The target is a thioredoxin domain-containing protein from Haloarculaceae.

Target sequence: MDTKTEHSVQTVETRDELDDVLATADRVLVMVRTTGCTICKSMEPILDIAAKATDATVVVFNPKHDLDAVEAFDVRSVPTFLLFADGDLIHRRADGFVPAEELIEFTESGSESDV

Starting binder sequence: DNASRRAMNRFIYTIALYMLKYAYKKIAKLAEENRGDEYLMKEYRMKLMILYLLIRTVKFAIRNGIGGAAEIFAKLYDVVKEILQ

Predicted structure:
Amino acid sequence: MDTKTEHSVQTVETRDELDDVLATADRVLVMVRTTGCTICKSMEPILDIAAKATDATVVVFNPKHDLDAVEAFDVRSVPTFLLFADGDLIHRRADGFVPAEELIEFTESGSESDV
Amino acid sequence: DNASRRAMNRFIYTIALYMLKYAYKKIAKLAEENRGDEYLMKEYRMKLMILYLLIRTVKFAIRNGIGGAAEIFAKLYDVVKEILQ
């Protein structure tokens, strides 16, 4: 057992790090943020709750200067929440602050309802 | 044991509620004192909204027995510190 449990919020700093998580985890919730985003900071305890309440891997990603990542995920505002299943983006929302109940529901969406 | 852990988490969340409510009252007082300043009022309204929703979130965590309250409290404290700055 070398490092961190997968049930806590991970921070990734590069697209390559993000892609590594997407390749290894079945369900990934990503919050895309920028430096200095007050609403993004306020979401951190909510993300912790989502990580404990769901089976998803929870990741915070600041693309910084990576305009290709911003364009690829169509990020127009922060925070933006992206839900990946088996490496594929299946849901997104960019509604500002998301209460814990709604974030958990978003994180669990698409698993059983896509039958 | 598990009962002790649950009691500790609930206690920590109760402290978090006191902290968040204190911050809410402090920002609400600042908003009242600065009613004529549109720039400050916009900031205070955002802070009050965040605090209100964090209070709801802690109540949700208590109702649903969410563990890890100490870790979550640390992040709540950081948010409150920034809000009260």

All structures and outcomes here are computed predictions, with no laboratory measurement behind them.

## Design 1: G68L

The edit G68L, in a loop of the binder, is predicted to be very harmful. G68 only grazes target K52, and with leucine in its place the binder cannot be positioned reliably on the target. A branched, nonpolar side chain may suit this loop poorly, but the contacts do not establish a cause. The starting binder remains the parent sequence.

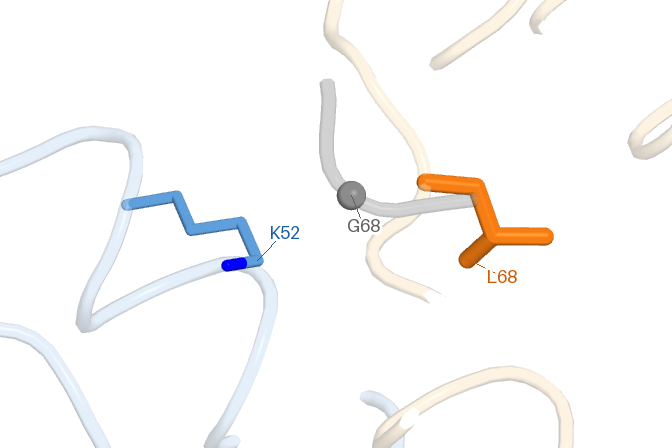
G68L near target K52, with the variant laid onto the parent's pose, the old side chain in gray, the new one in orange and target residues in blue. In every panel, a dashed line is a polar contact in that particular model; the discussion ignores those that don't recur across predictions.

## Design 2: E71V

In helix 3 of the binder, E71V is expected to reduce affinity. E71 lies close to the like charge of target D48, so removing it might seem attractive, yet the valine variant has no dependable binding arrangement. The glutamate may contribute more than the repulsion costs, or valine's low helix propensity may matter. E71 stays.

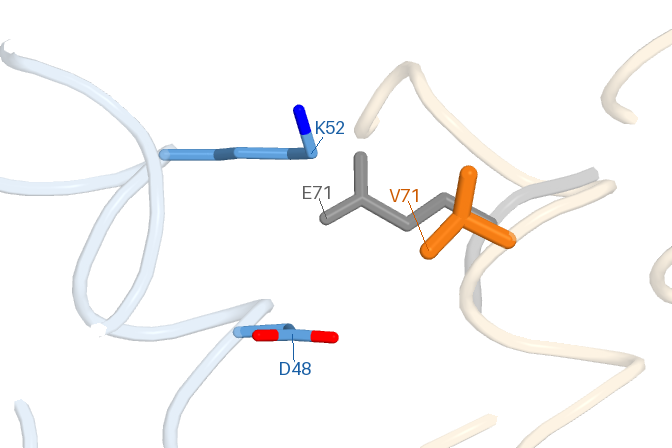
E71V beside target D48 and K52.

## Design 3: K75L

K75L, one turn further along helix 3, is predicted to impair binding severely. The lysine lies against target E44, P45 and D48 and forms a salt bridge with D48. Leucine cannot pair with an acid, which plausibly explains why no convincing complex emerges. The edit is discarded.

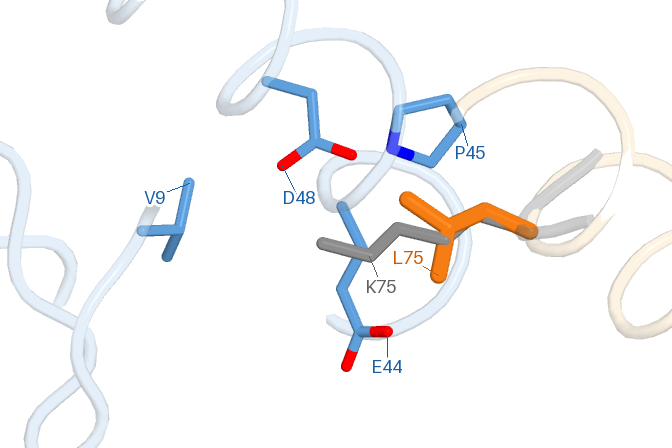
K75L superimposed on the parent's pose, with target V9, E44, P45 and D48.

## Design 4: E71N/D78Q

The paired helix 3 edits E71N/D78Q are expected to reduce affinity greatly. In the parent sequence, E71 is near target D48 and D78 brushes target K41. With both acids replaced by neutral amides, the binder's placement becomes uncertain. Lost charge complementarity is a possible cause, though the two effects cannot be separated, and neither edit is kept.

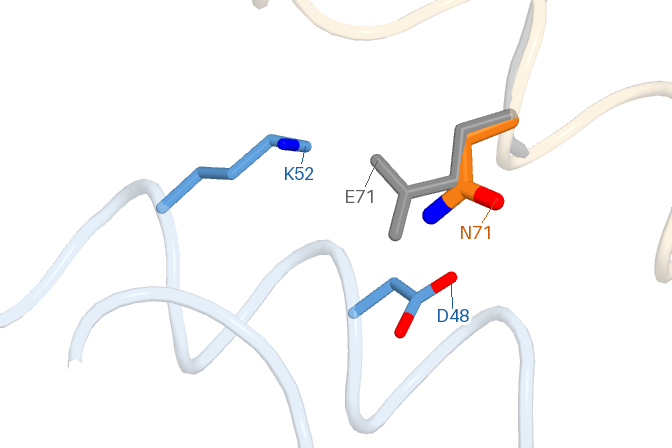
E71N laid onto the parent's pose, near target D48 and K52.

## Design 5: I66M

The loop edit I66M is predicted to be harmful. Isoleucine rests on target I49 and K52, and methionine keeps both while reaching A53. Binder I72 also gains contact with target I49, and binder E82 forms a salt bridge with target K41. These added contacts do not explain the decline, although the flexible methionine may cost more to hold in place. I66 is retained.

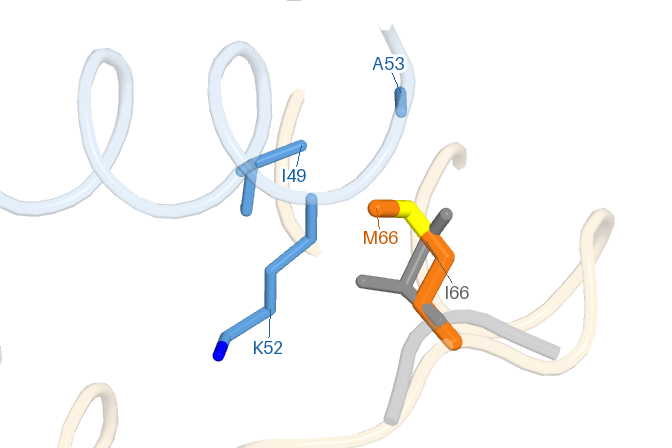
I66M with target I49, K52 and A53.

## Design 6: R63L/I72E

Combining edits in helices 2 and 3, R63L/I72E is predicted to be harmless, with no clear gain. Binder position 63 loses its marginal contact with target E101. At position 72, isoleucine lies against target D48 and K52, whereas glutamate forms a salt bridge with K52 but brings a like charge to D48. Elsewhere, binder L54 reaches target P45 and binder E82 pairs with target K41, while binder K75 loses its packing. Gains and losses may cancel, and the parent sequence is unchanged.

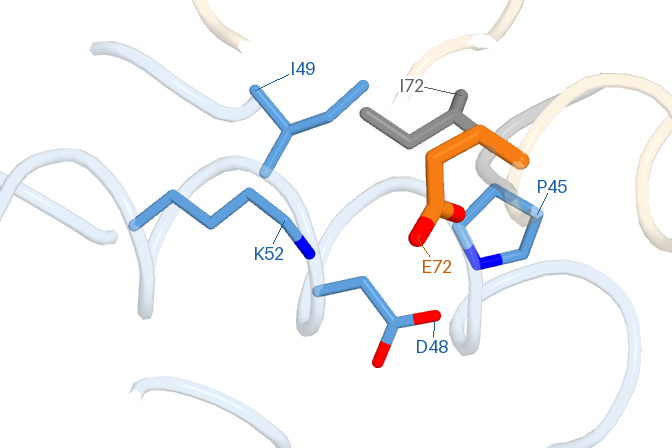
I72E among target P45, D48, I49 and K52.

## Design 7: L53N

L53N, in helix 2, is expected to enhance affinity greatly. Leucine and asparagine both lie against target F97, so the contacts do not account for the gain. One possibility is that a compact polar amide suits a partly exposed site beside the aromatic ring better than a larger hydrophobic group. This design becomes the parent sequence.

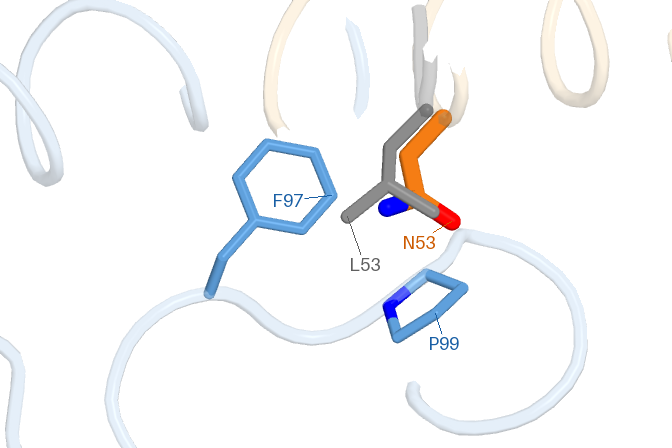
L53N next to target F97 and P99.

## Design 8: I72N/L76W

Together, the helix 3 edits I72N/L76W are predicted to impair binding. Asparagine keeps isoleucine's contact with target D48 but loses that with K52, while tryptophan sits on target P45 just as leucine does. Reduced packing at 72 or unproductive bulk at 76 could be responsible. Both edits are dropped.

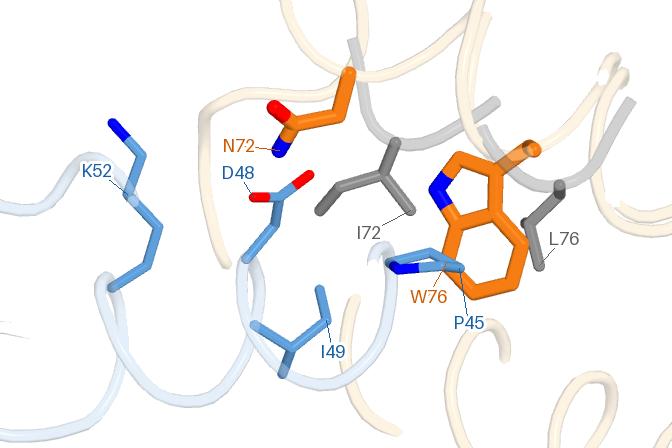
I72N/L76W with target P45, D48, I49 and K52.

## Design 9: T57S/I83F

The combination T57S/I83F is predicted to be helpful. In helix 2, T57 touches target I46 and A100, whereas serine gives up I46 and adds a hydrogen bond to the backbone of A100. In helix 3, I83 has no consistent partner, but phenylalanine reaches target T38. Binder I66 also gains target A53, and binder V79 loses target K41. The hydrogen bond, the aromatic contact or both may supply the benefit, and both edits join L53N in the parent sequence.

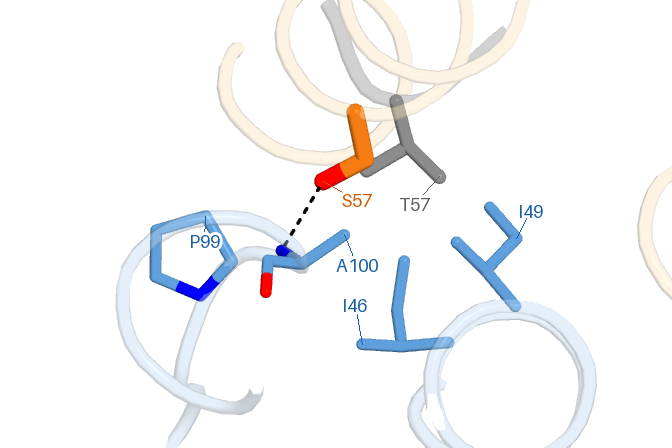
T57S with target I46, I49, P99 and A100.

## Design 10: R56E

Reversing a charge in helix 2 with R56E is expected to leave affinity about the same. Arginine only skims target P99 and E102, and glutamate makes no lasting contact, which suggests a peripheral position. The edit is not carried forward.

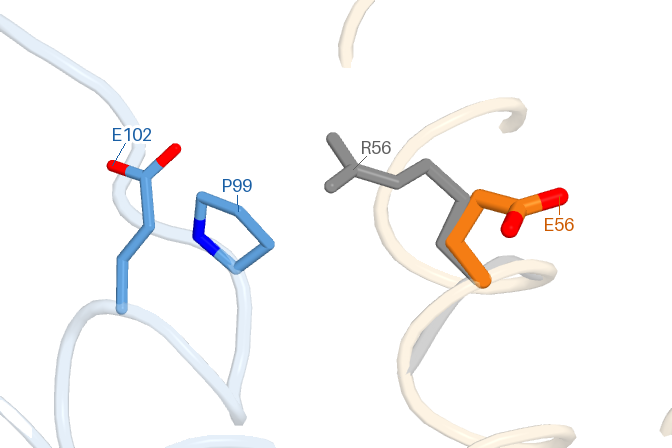
R56E near target P99 and E102.

## Design 11: G68E

G68E, in the binder's loop, is predicted to be harmless. Glutamate settles against target K52, which glycine scarcely reaches, but brings no clear benefit and is not adopted. Glycine therefore appears dispensable here. The contrast with G68L may reflect a preference for polar over nonpolar side chains beside the lysine, although the parent sequences differ.

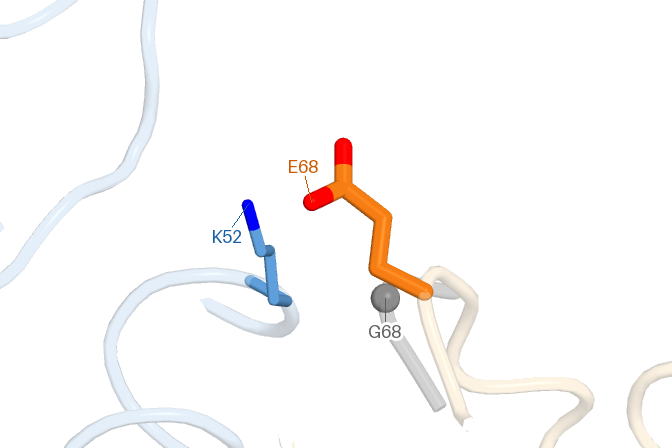
G68E beside target K52.

## Design 12: N53I

Binding is predicted to be impaired by N53I, in helix 2. In the current parent sequence, N53 contacts target F97 and P99, and isoleucine does likewise. Binder R56 and S57 gain contacts with target P99 and I46, respectively, while binder M46 loses target T38. These shifts offer no clear explanation, but asparagine now outperforms both leucine and isoleucine, suggesting that its polarity or compact shape matters. N53 stays.

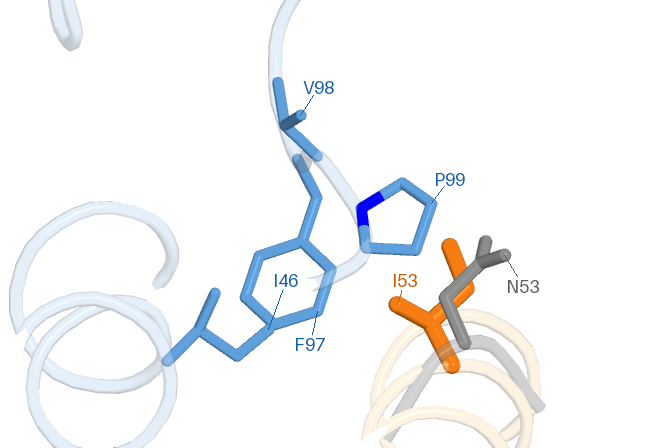
N53I with target I46, F97, V98 and P99.

## Design 13: N53Y/A61W

Placing two aromatic residues in helix 2, N53Y/A61W is predicted to be very harmful. Tyrosine retains asparagine's contacts with target F97 and P99. A61 hardly meets target I49, whereas tryptophan spreads over I46, I49 and A100. Meanwhile, binder S57, F60 and I66 lose their packing against target A100, I104 and K52, respectively. The added bulk may pry these neighbours away, but neither edit can be blamed alone, and neither is kept.

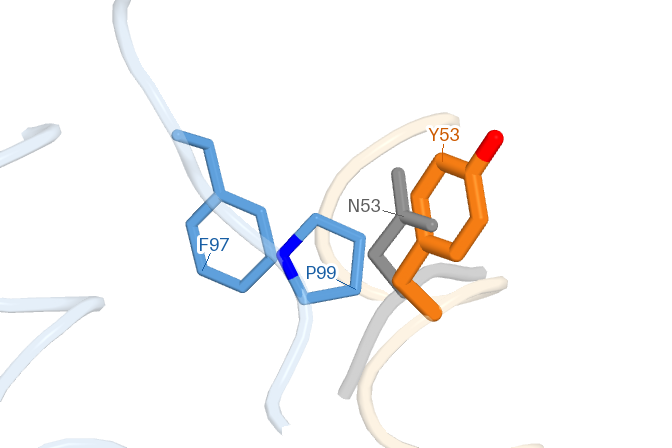
N53Y beside target F97 and P99.

## Design 14: V79Y

The helix 3 edit V79Y is expected to reduce affinity. Valine touches target S42, and tyrosine extends this to K41, which also gains a salt bridge with binder E82. However, binder K75 loses target E44 and binder F83 loses target T38. The large ring may disturb the seating of the helix on either side, and V79 is retained.

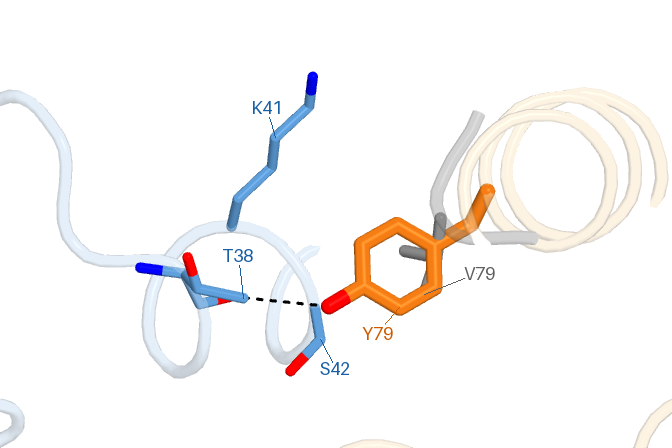
V79Y with target T38, K41 and S42.

## Design 15: R56Q/I72W

R56Q/I72W, spanning helices 2 and 3, is predicted to impair binding severely. Glutamine loses arginine's faint contacts with target P99 and E102. Tryptophan keeps the contacts of I72 with target D48 and I49, and adds packing and a backbone hydrogen bond at target P45. Binder V79 also regains target K41. These gains leave the outcome unexplained. Since position 56 tolerates glutamate, bulk at 72 is the likelier cause, though it is not tested alone. The parent sequence stands.

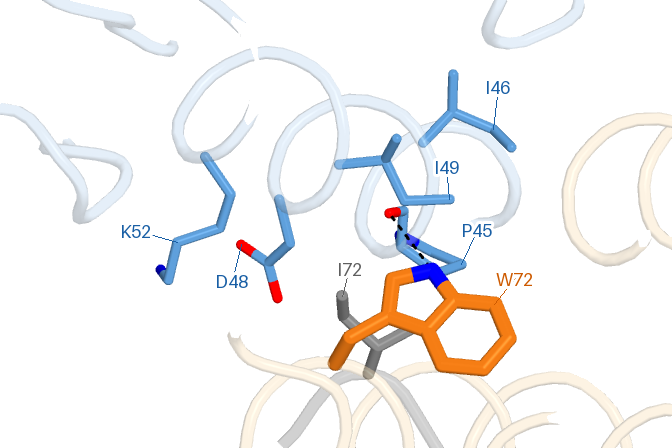
I72W among target P45, I46, D48, I49 and K52.

## Design 16: L54F

In helix 2, L54F is predicted to have little effect on binding. Leucine rests on target I46 and F97, and phenylalanine additionally covers S42 and P45, while binder F83 loses target T38. The broader local contact may be offset by that loss, and the edit is not adopted.

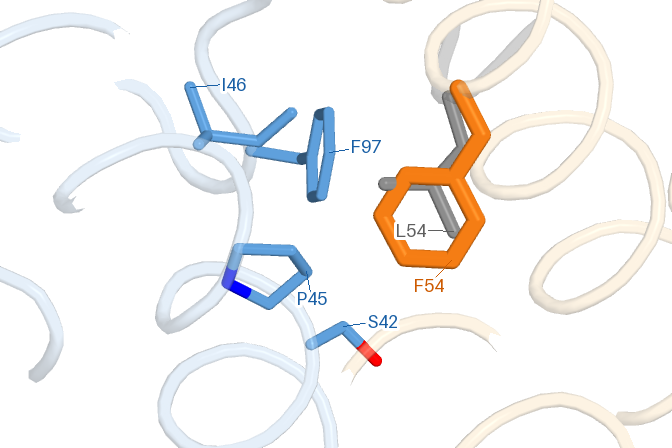
L54F with target S42, P45, I46 and F97.

## The final sequence and its interface

The best design overall is design 9, which carries L53N/T57S/I83F. It has a confidently modelled interface and is predicted to bind far better than the starting binder.

Final sequence: DNASRRAMNRFIYTIALYMLKYAYKKIAKLAEENRGDEYLMKEYRMKLMILYNLIRSVKFAIRNGIGGAAEIFAKLYDVVKEFLQ

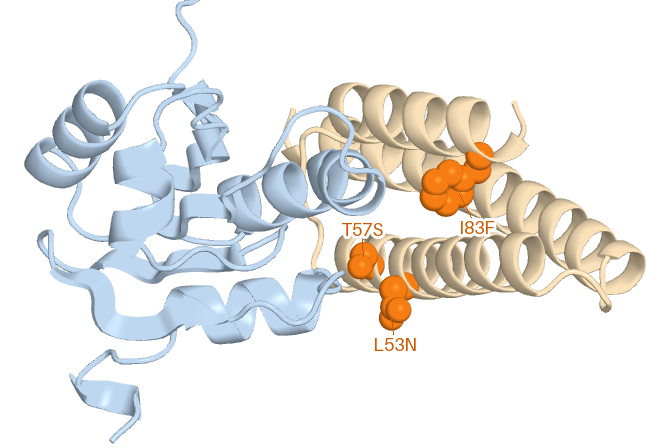
The whole final complex, with the target in pale blue, the binder in pale orange and side chains that differ from the start as orange spheres.

The predictions favor a binder whose helix 2 covers the target's nonpolar surface. Binder M46, M49, I50 and L54 together meet target T38, I39, S42, I46 and F97, and binder F60 lies against target E101 and I104. Within this hydrophobic face, the clearest preference is for a compact polar asparagine at 53, beside target F97 and P99. Serine at 57, hydrogen bonded to the backbone of target A100, and phenylalanine at 83, on target T38, are favored as a pair.

Along the target helix running through S42, P45 and I49, the predictions favor moderately sized aliphatic side chains, as in binder I66, I72, L76 and V79, with complementary charges alongside. Binder K75 pairs with target D48, and in the final complex binder E71 pairs with target K52, which may explain its sensitivity. Binder R63 pairs with target E101, though its importance is less clear.

The edits to avoid, on these predictions, are nonpolar replacements at binder positions 53, 68, 71 and 75, methionine at 66, and joint removal of the acids at 71 and 78. Tyrosine at 79 is also disfavored, as is each combination containing tryptophan at 61, 72 or 76. A larger side chain often touches more of this target without improving predicted binding.